The target is a DUF2750 domain-containing protein from Corallincola.

Target sequence: MTDTAKNTTALFGEKSETRYEAFLEMALAAEQVWVLKDDEGCLIVTSGDEECLPVWPSEDAAAACAIADWKGLEPLAVSLVDWMEKWLPGMEKDDRVVAVFPNLAGESLVVSASELYAELDA

Starting antibody Fv, numbered sequentially along each chain: VH: EVKLVESGGGLVQPGGSLRLSCATSGFSFNLFFMAWVRQPPGKALEWLAFIRTSISGYTTDYSASVKGRFTISRDNSQSILYLQMNTLRAEDSATYYCARVDVMDNSLDYWGQGTLVTVSA VL: QVLMTQTPLSLPVSLGDQASISCRSSQSLLDSDGDNLLEWYLQKPGQSPKLLIYKASNRASGVPDRFSGSGSGTDFTLKISRVEAEDLGVYYCFQSFSTPPTFGGGTKLEIK

Backbone model:
Amino acid sequence: MTDTAKNTTALFGEKSETRYEAFLEMALAAEQVWVLKDDEGCLIVTSGDEECLPVWPSEDAAAACAIADWKGLEPLAVSLVDWMEKWLPGMEKDDRVVAVFPNLAGESLVVSASELYAELDA
Amino acid sequence: EVKLVESGGGLVQPGGSLRLSCATSGFSFNLFFMAWVRQPPGKALEWLAFIRTSISGYTTDYSASVKGRFTISRDNSQSILYLQMNTLRAEDSATYYCARVDVMDNSLDYWGQGTLVTVSA
Amino acid sequence: QVLMTQTPLSLPVSLGDQASISCRSSQSLLDSDGDNLLEWYLQKPGQSPKLLIYKASNRASGVPDRFSGSGSGTDFTLKISRVEAEDLGVYYCFQSFSTPPTFGGGTKLEIK
Repeated sequence: MTDTAKNTTALFGEKSETRYEAFLEMALAAEQVWVLKDDEGCLIVTSGDEECLPVWPSEDAAAACAIADWKGLEPLAVSLVDWMEKWLPGMEKDDRVVAVFPNLAGESLVVSASELYAELDA
Repeated sequence: EVKLVESGGGLVQPGGSLRLSCATSGFSFNLFFMAWVRQPPGKALEWLAFIRTSISGYTTDYSASVKGRFTISRDNSQSILYLQMNTLRAEDSATYYCARVDVMDNSLDYWGQGTLVTVSA
Repeated sequence: QVLMTQTPLSLPVSLGDQASISCRSSQSLLDSDGDNLLEWYLQKPGQSPKLLIYKASNRASGVPDRFSGSGSGTDFTLKISRVEAEDLGVYYCFQSFSTPPTFGGGTKLEIK
């Protein structure tokens, strides 16, 4: 059992700001990120006028959030290079924002594609 | 509104140099690959050069026709793309376009209006 | 590197006709994901080129559905089901599979 699996539950209990910083660190170390998908495409959550793509730093964290309204969705790995070169620019084109490391209640910081790019590039 | 505007074209003698600029607005410039394409009067489009983003180290590729003579570069703080053209030849006479690259779709999705370069004795 | 051959060089049509433009590459443009990395651009008189089709068959945003792309591997076709005056100009195919990327020689669509 790795420290990542042990820390997933503890990290869900942290503030959204703490999970955001953990996401940046873990994504850079693993050189990949995780989203949820079904046969129709990736999970997009609408809140008011905004479309958000949830993203997680690990498969286990993404899978843990595949509950309730998101039940039946499956984790998809995206390499960090593809995230930065394809997904983030694509989200900007589609006027989508990123929900970073949501907890089991769906709470997270939400950031623009360009802001997240800059933070991952720092 | 995505906007690309080339400038810096003009008349230049063979062997001379010229720097083209492409001012961009309406999108987050740092997220996108950028390219230069040219078109001699009455002739086909020719891809020239391509510059990547920070995660890939701003690496570049050039067509054989310009490699070693032209340099693509970018200033992300000002959102400007450049083309430094050295050792110009008559066959470099063309309208020069900058374009935004969409890596997901493998396309040049927005183009500027072009700037004319004439290389003549 | 990759040679892109367009036919015909000039295509005179009447308004309302169907038009068909061919593009052939010197090597396959099919990538490991099953995508054909072939695009079509239209350059209207006095304008910059604009993207019409990407990945051989996908229409870019705002492109009317009378435009369709087809083909795979080395042989590609752009079809216009009912030509309108705004469709006149030069059509270019473009491969993005192999570096350097290359354009075809162009096909001029004109009224006659």

All structures and binding effects here are computed, not measured, and may be mistaken.

## Mutant 1: heavy-chain Phe33

With tyrosine in place of heavy-chain Phe33, the binder is predicted to end up binding worse. This CDR-H1 ring rests against target Glu85, and tyrosine keeps that contact while adding a hydrogen bond. The bond may not repay the cost of accommodating a hydroxyl. The starting design remains the template.

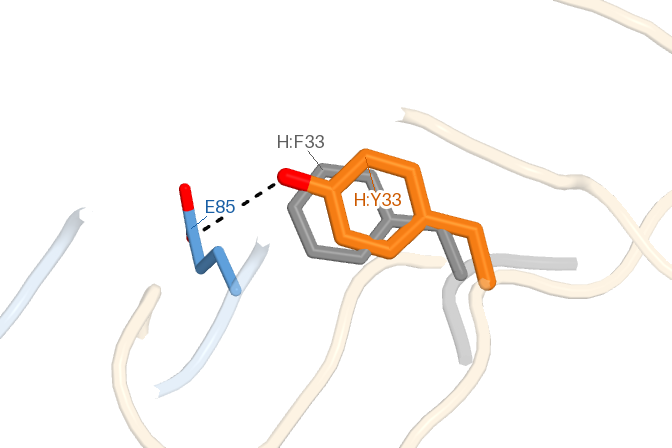
Tyrosine in place of heavy-chain Phe33 beside target Glu85, with the old side chain gray, the new one orange and the target blue. Throughout, dashed lines are the polar contacts of just the one model drawn; only those that persist from model to model count as bonds in the text.

## Mutant 2: heavy-chain Ser56

On the matter of asparagine in place of heavy-chain Ser56, predicted binding suffers. Both side chains hydrogen-bond to target Glu85 from CDR-H2, but asparagine also presses against it. The larger amide may crowd a spot where serine already supplies the bond.

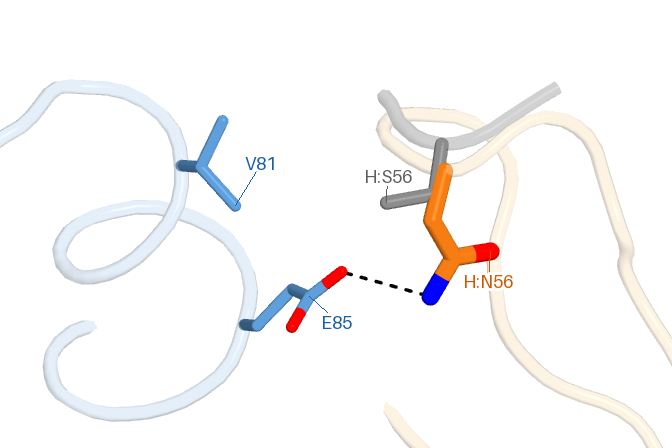
Asparagine in place of heavy-chain Ser56, with target Val81 and Glu85.

## Mutant 3: heavy-chain Val103

Aspartate in place of heavy-chain Val103 is expected to disfavor complex formation. This CDR-H3 residue leaves target Lys86 to lie against Pro89 and form a salt bridge with Lys93. Heavy-chain Met104 loses Lys86 too, suggesting that the lost packing outweighs another charge pair.

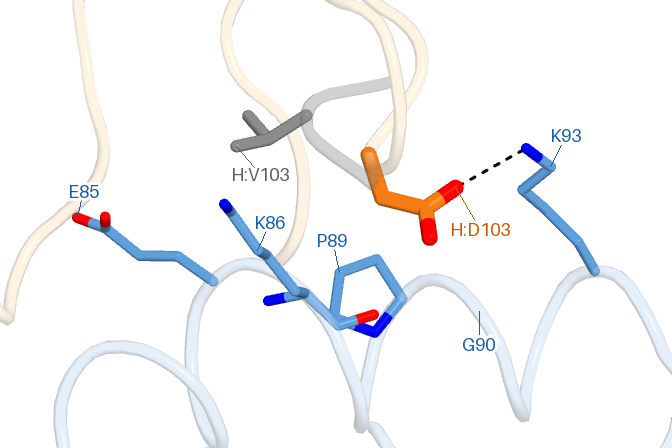
Aspartate in place of heavy-chain Val103, with target Lys86, Pro89 and Lys93.

## Mutant 4: heavy-chain Phe33

As for histidine in place of heavy-chain Phe33, the modelled binder ends up binding far worse. Phenylalanine lies against target Glu85, but the mutant cannot be placed reliably, so contacts cannot explain the drop. Taken with tyrosine, it hints that polar rings are unwelcome here.

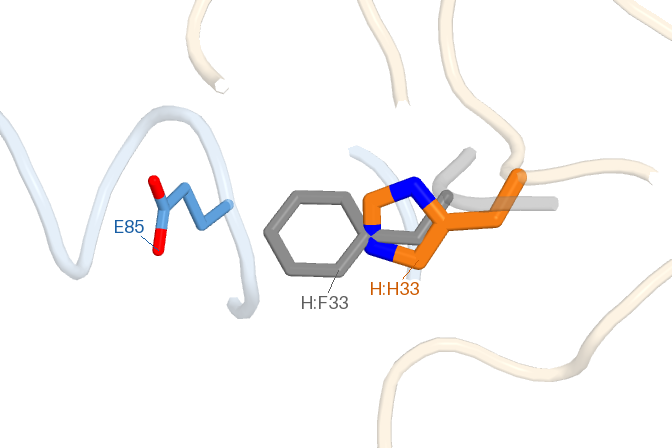
Histidine in place of heavy-chain Phe33, with target Glu85.

## Mutant 5: heavy-chain Ser54 and Val103

With lysine in place of heavy-chain Ser54 and methionine in place of heavy-chain Val103, predicted binding suffers greatly. In CDR-H2, serine's hydrogen bond to target Asp121 gives way to packing and a bond to that residue's backbone. Methionine only grazes target Glu85 and Lys86, losing valine's packing.

Target Ala113 and Val81 also lose contacts, while Tyr117 trades its bond with heavy-chain Thr53 for one with the heavy-chain Asn30 backbone. Neither edit can be blamed alone.

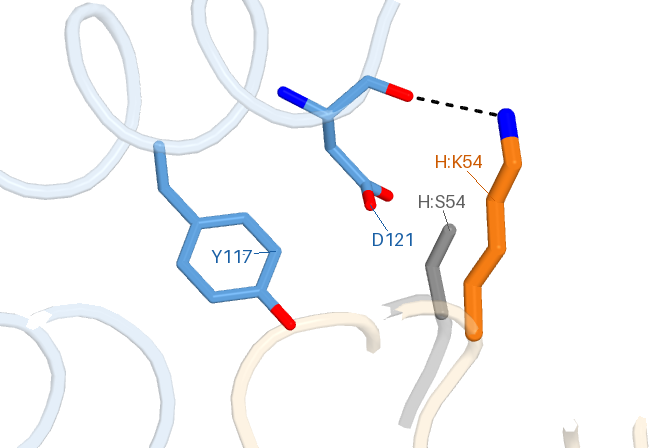
Lysine in place of heavy-chain Ser54, with target Tyr117 and Asp121.

## Mutant 6: heavy-chain Leu31

Methionine in place of heavy-chain Leu31 is predicted to favor complex formation. This CDR-H1 residue keeps target Pro89, Glu92, Ser114 and Tyr117 but releases Ala113. Target Tyr117 switches bonding partners as in mutant 5, so that switch is no clear explanation. A flexible, unbranched side chain may simply fit this patch better. The mutant becomes the template.

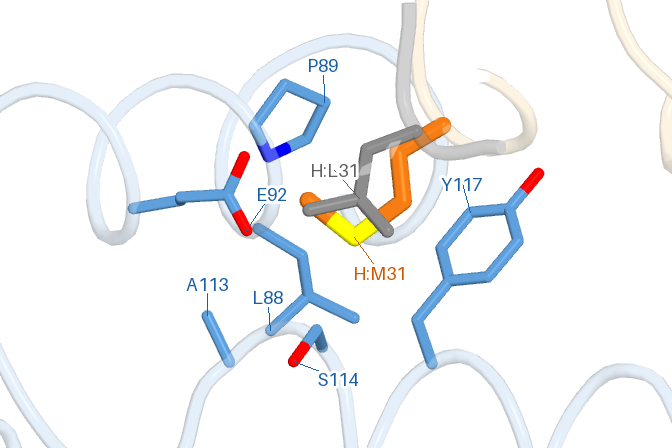
Methionine in place of heavy-chain Leu31, with target Pro89, Glu92, Ala113, Ser114 and Tyr117.

## Mutant 7: heavy-chain Met104

As for tryptophan in place of heavy-chain Met104, the binder is expected to bind about as well as before. Either residue lies against target Lys86 and Trp87. Heavy-chain Val103 gains contact with target Pro89, while heavy-chain Asp102 stops packing against Lys93. Extra bulk seems to bring no net benefit, and the template keeps methionine.

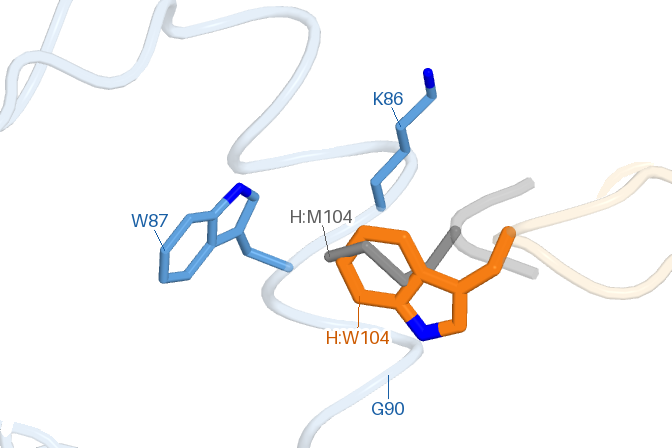
Tryptophan in place of heavy-chain Met104, with target Lys86 and Trp87.

## Mutant 8: heavy-chain Phe32 and Ser54

With tryptophan in place of heavy-chain Phe32 and lysine in place of heavy-chain Ser54, computed binding is essentially unaffected. In CDR-H1, tryptophan preserves the ring contacts with target Pro89 and Lys93 and adds a hydrogen bond to Glu92. Lysine again bonds to the target Asp121 backbone. Heavy-chain Ile55 and Asp102 lose packing against target Met84 and Lys93, respectively. Gains and losses may cancel, and the template is unchanged.

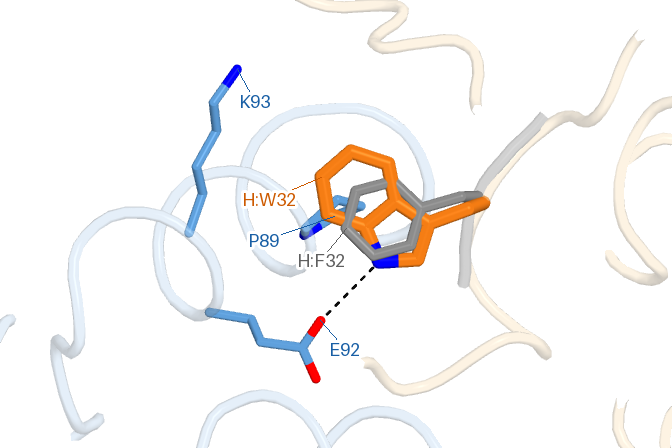
Tryptophan in place of heavy-chain Phe32, with target Pro89, Glu92 and Lys93.

## Mutant 9: heavy-chain Phe32 and light-chain Ser96

Tryptophan in place of heavy-chain Phe32, together with threonine in place of light-chain Ser96, is predicted to favor complex formation. Tryptophan again keeps the ring contacts and bonds to target Glu92, as its indole NH allows. Heavy-chain Ile55 gains target Leu80, and heavy-chain Asp102 loses its packing against Lys93.

Neither serine nor threonine at the CDR-L3 position touches the target steadily. The new bond is thus a plausible cause, but tryptophan is never tested alone. Both edits enter the template.

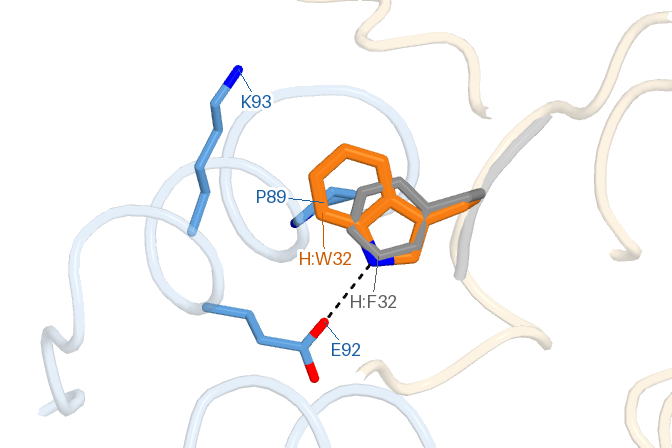
Tryptophan in place of heavy-chain Phe32, beside target Pro89, Glu92 and Lys93.

## Mutant 10: heavy-chain Asp102

As for threonine in place of heavy-chain Asp102, the modelled binder ends up binding about as well as before. A CDR-H3 salt bridge to target Lys93 dwindles to a glancing contact. It may be dispensable because heavy-chain Asp109 also pairs with that lysine. The template retains aspartate.

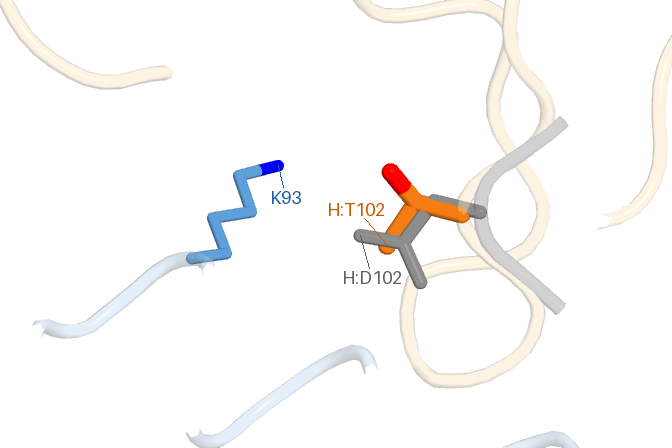
Threonine in place of heavy-chain Asp102, with target Lys93.

## Mutant 11: heavy-chain Ser54 and Asp102

On the matter of leucine in place of heavy-chain Ser54 and arginine in place of heavy-chain Asp102, predicted binding suffers severely. No trustworthy arrangement of the complex emerges, so any explanation is inferred from the old contacts. Leucine's side chain cannot hydrogen-bond to target Asp121, and arginine could repel Lys93 where aspartate attracts it.

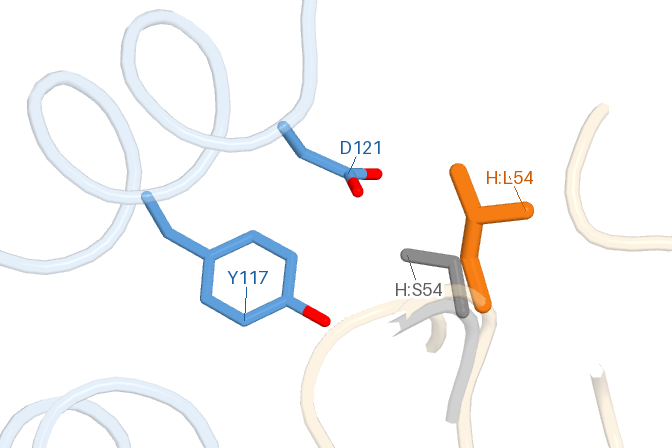
Leucine in place of heavy-chain Ser54, overlaid on the template's pose, with target Tyr117 and Asp121.

## Mutant 12: heavy-chain Phe27 and Met31

Tyrosine in place of heavy-chain Phe27 and isoleucine in place of heavy-chain Met31 are expected to leave complex formation largely unaffected. Either CDR-H1 ring only brushes target Glu92. Isoleucine holds target Pro89 and Tyr117 but gives up the template's contacts with Leu88, Glu92 and Ser114.

Heavy-chain Ile55 loses target Leu80 and Val81, while heavy-chain Thr53 and the backbones of Ser54 and Ile55 gain hydrogen bonds to target Tyr117. These may offset the lost packing. Neither edit is kept.

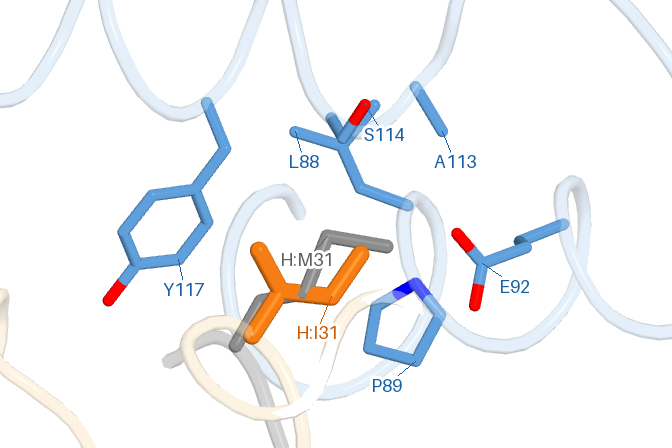
Isoleucine in place of heavy-chain Met31, with target Leu88, Pro89, Glu92, Ser114 and Tyr117.

## Mutant 13: heavy-chain Ser28 and Met104

With methionine in place of heavy-chain Ser28 and glutamate in place of heavy-chain Met104, the binder is predicted to end up binding worse. In CDR-H1, methionine exchanges serine's hydrogen bonds to target Glu92 for packing against Ser114, Tyr117 and Ala118. Heavy-chain Met31 and Trp32 also lose their hold on Glu92. Glutamate abandons target Lys86 and Trp87. Either loss could be responsible, even though heavy-chain Arg100 no longer sits near the like charge of target Lys93.

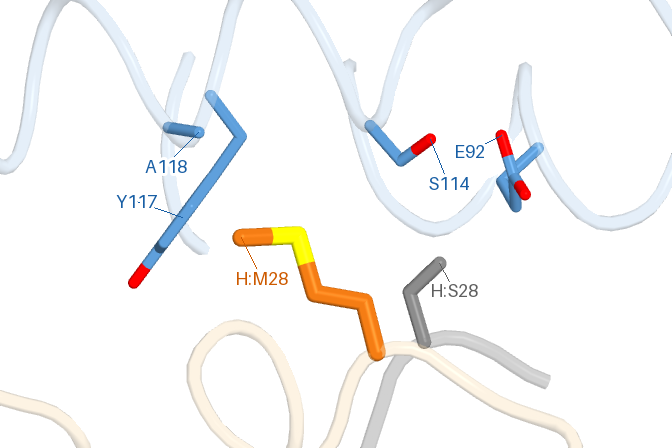
Methionine in place of heavy-chain Ser28, with target Glu92, Ser114, Tyr117 and Ala118.

## Mutant 14: heavy-chain Ser28 and Phe33

On the matter of threonine in place of heavy-chain Ser28 and valine in place of heavy-chain Phe33, predicted binding improves. Threonine keeps serine's backbone and side-chain bonds to target Glu92 and, being a methyl group larger, also rests against Ser114. Valine scarcely reaches target Glu85, but heavy-chain Thr53 gains packing and a backbone hydrogen bond there, perhaps using room the ring vacates. The contributions cannot be separated, and both edits enter the template.

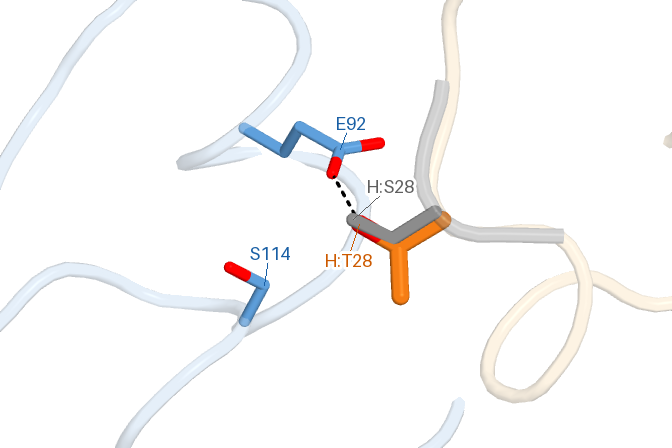
Threonine in place of heavy-chain Ser28, with target Glu92 and Ser114.

## What the predictions favor

Mutant 14 is the best design overall, with a confidently modelled interface and far better predicted binding than the start. It carries heavy-chain Thr28, Met31, Trp32 and Val33, plus light-chain Thr96.

Final sequence: VH: EVKLVESGGGLVQPGGSLRLSCATSGFTFNMWVMAWVRQPPGKALEWLAFIRTSISGYTTDYSASVKGRFTISRDNSQSILYLQMNTLRAEDSATYYCARVDVMDNSLDYWGQGTLVTVSA VL: QVLMTQTPLSLPVSLGDQASISCRSSQSLLDSDGDNLLEWYLQKPGQSPKLLIYKASNRASGVPDRFSGSGSGTDFTLKISRVEAEDLGVYYCFQTFSTPPTFGGGTKLEIK

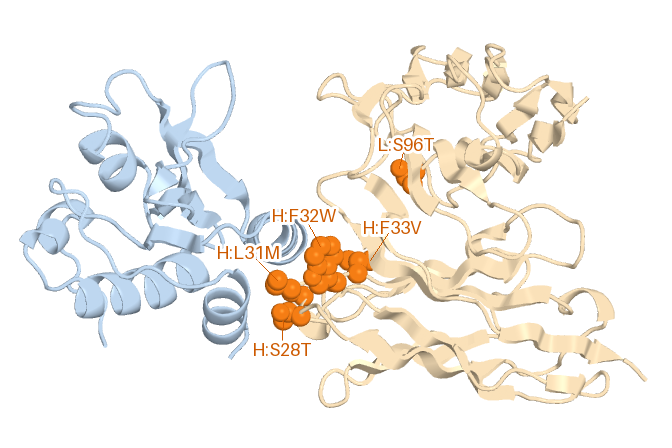
The whole final complex, with the target pale blue, the binder pale orange and side chains that differ from the start as orange spheres.

The heavy chain carries the interface. In CDR-H1, the predictions favor a small hydroxyl residue at 28 bonding to target Glu92, a flexible hydrophobic residue at 31 spanning target Pro89 and Tyr117, and an aromatic at 32 that can also bond to Glu92. Valine appears to suit 33. Among these edits, only methionine at 31 shows its benefit in isolation.

In CDR-H2, they favor keeping heavy-chain Thr53 and Ser56 on target Glu85, heavy-chain Ser54 on target Asp121, and heavy-chain Ile55 against the target's hydrophobic Leu80, Val81 and Met84. CDR-H3 suits nonpolar residues at 103 and 104 along target Lys86 and Trp87, with acidic residues near target Lys93, although heavy-chain 102 tolerates threonine.

The predictions argue against polar rings at heavy-chain 33, asparagine at 56 and aspartate at 103. Paired edits also warn, less certainly, against long side chains at heavy-chain 28 and 54, arginine at 102, methionine at 103 and glutamate at 104.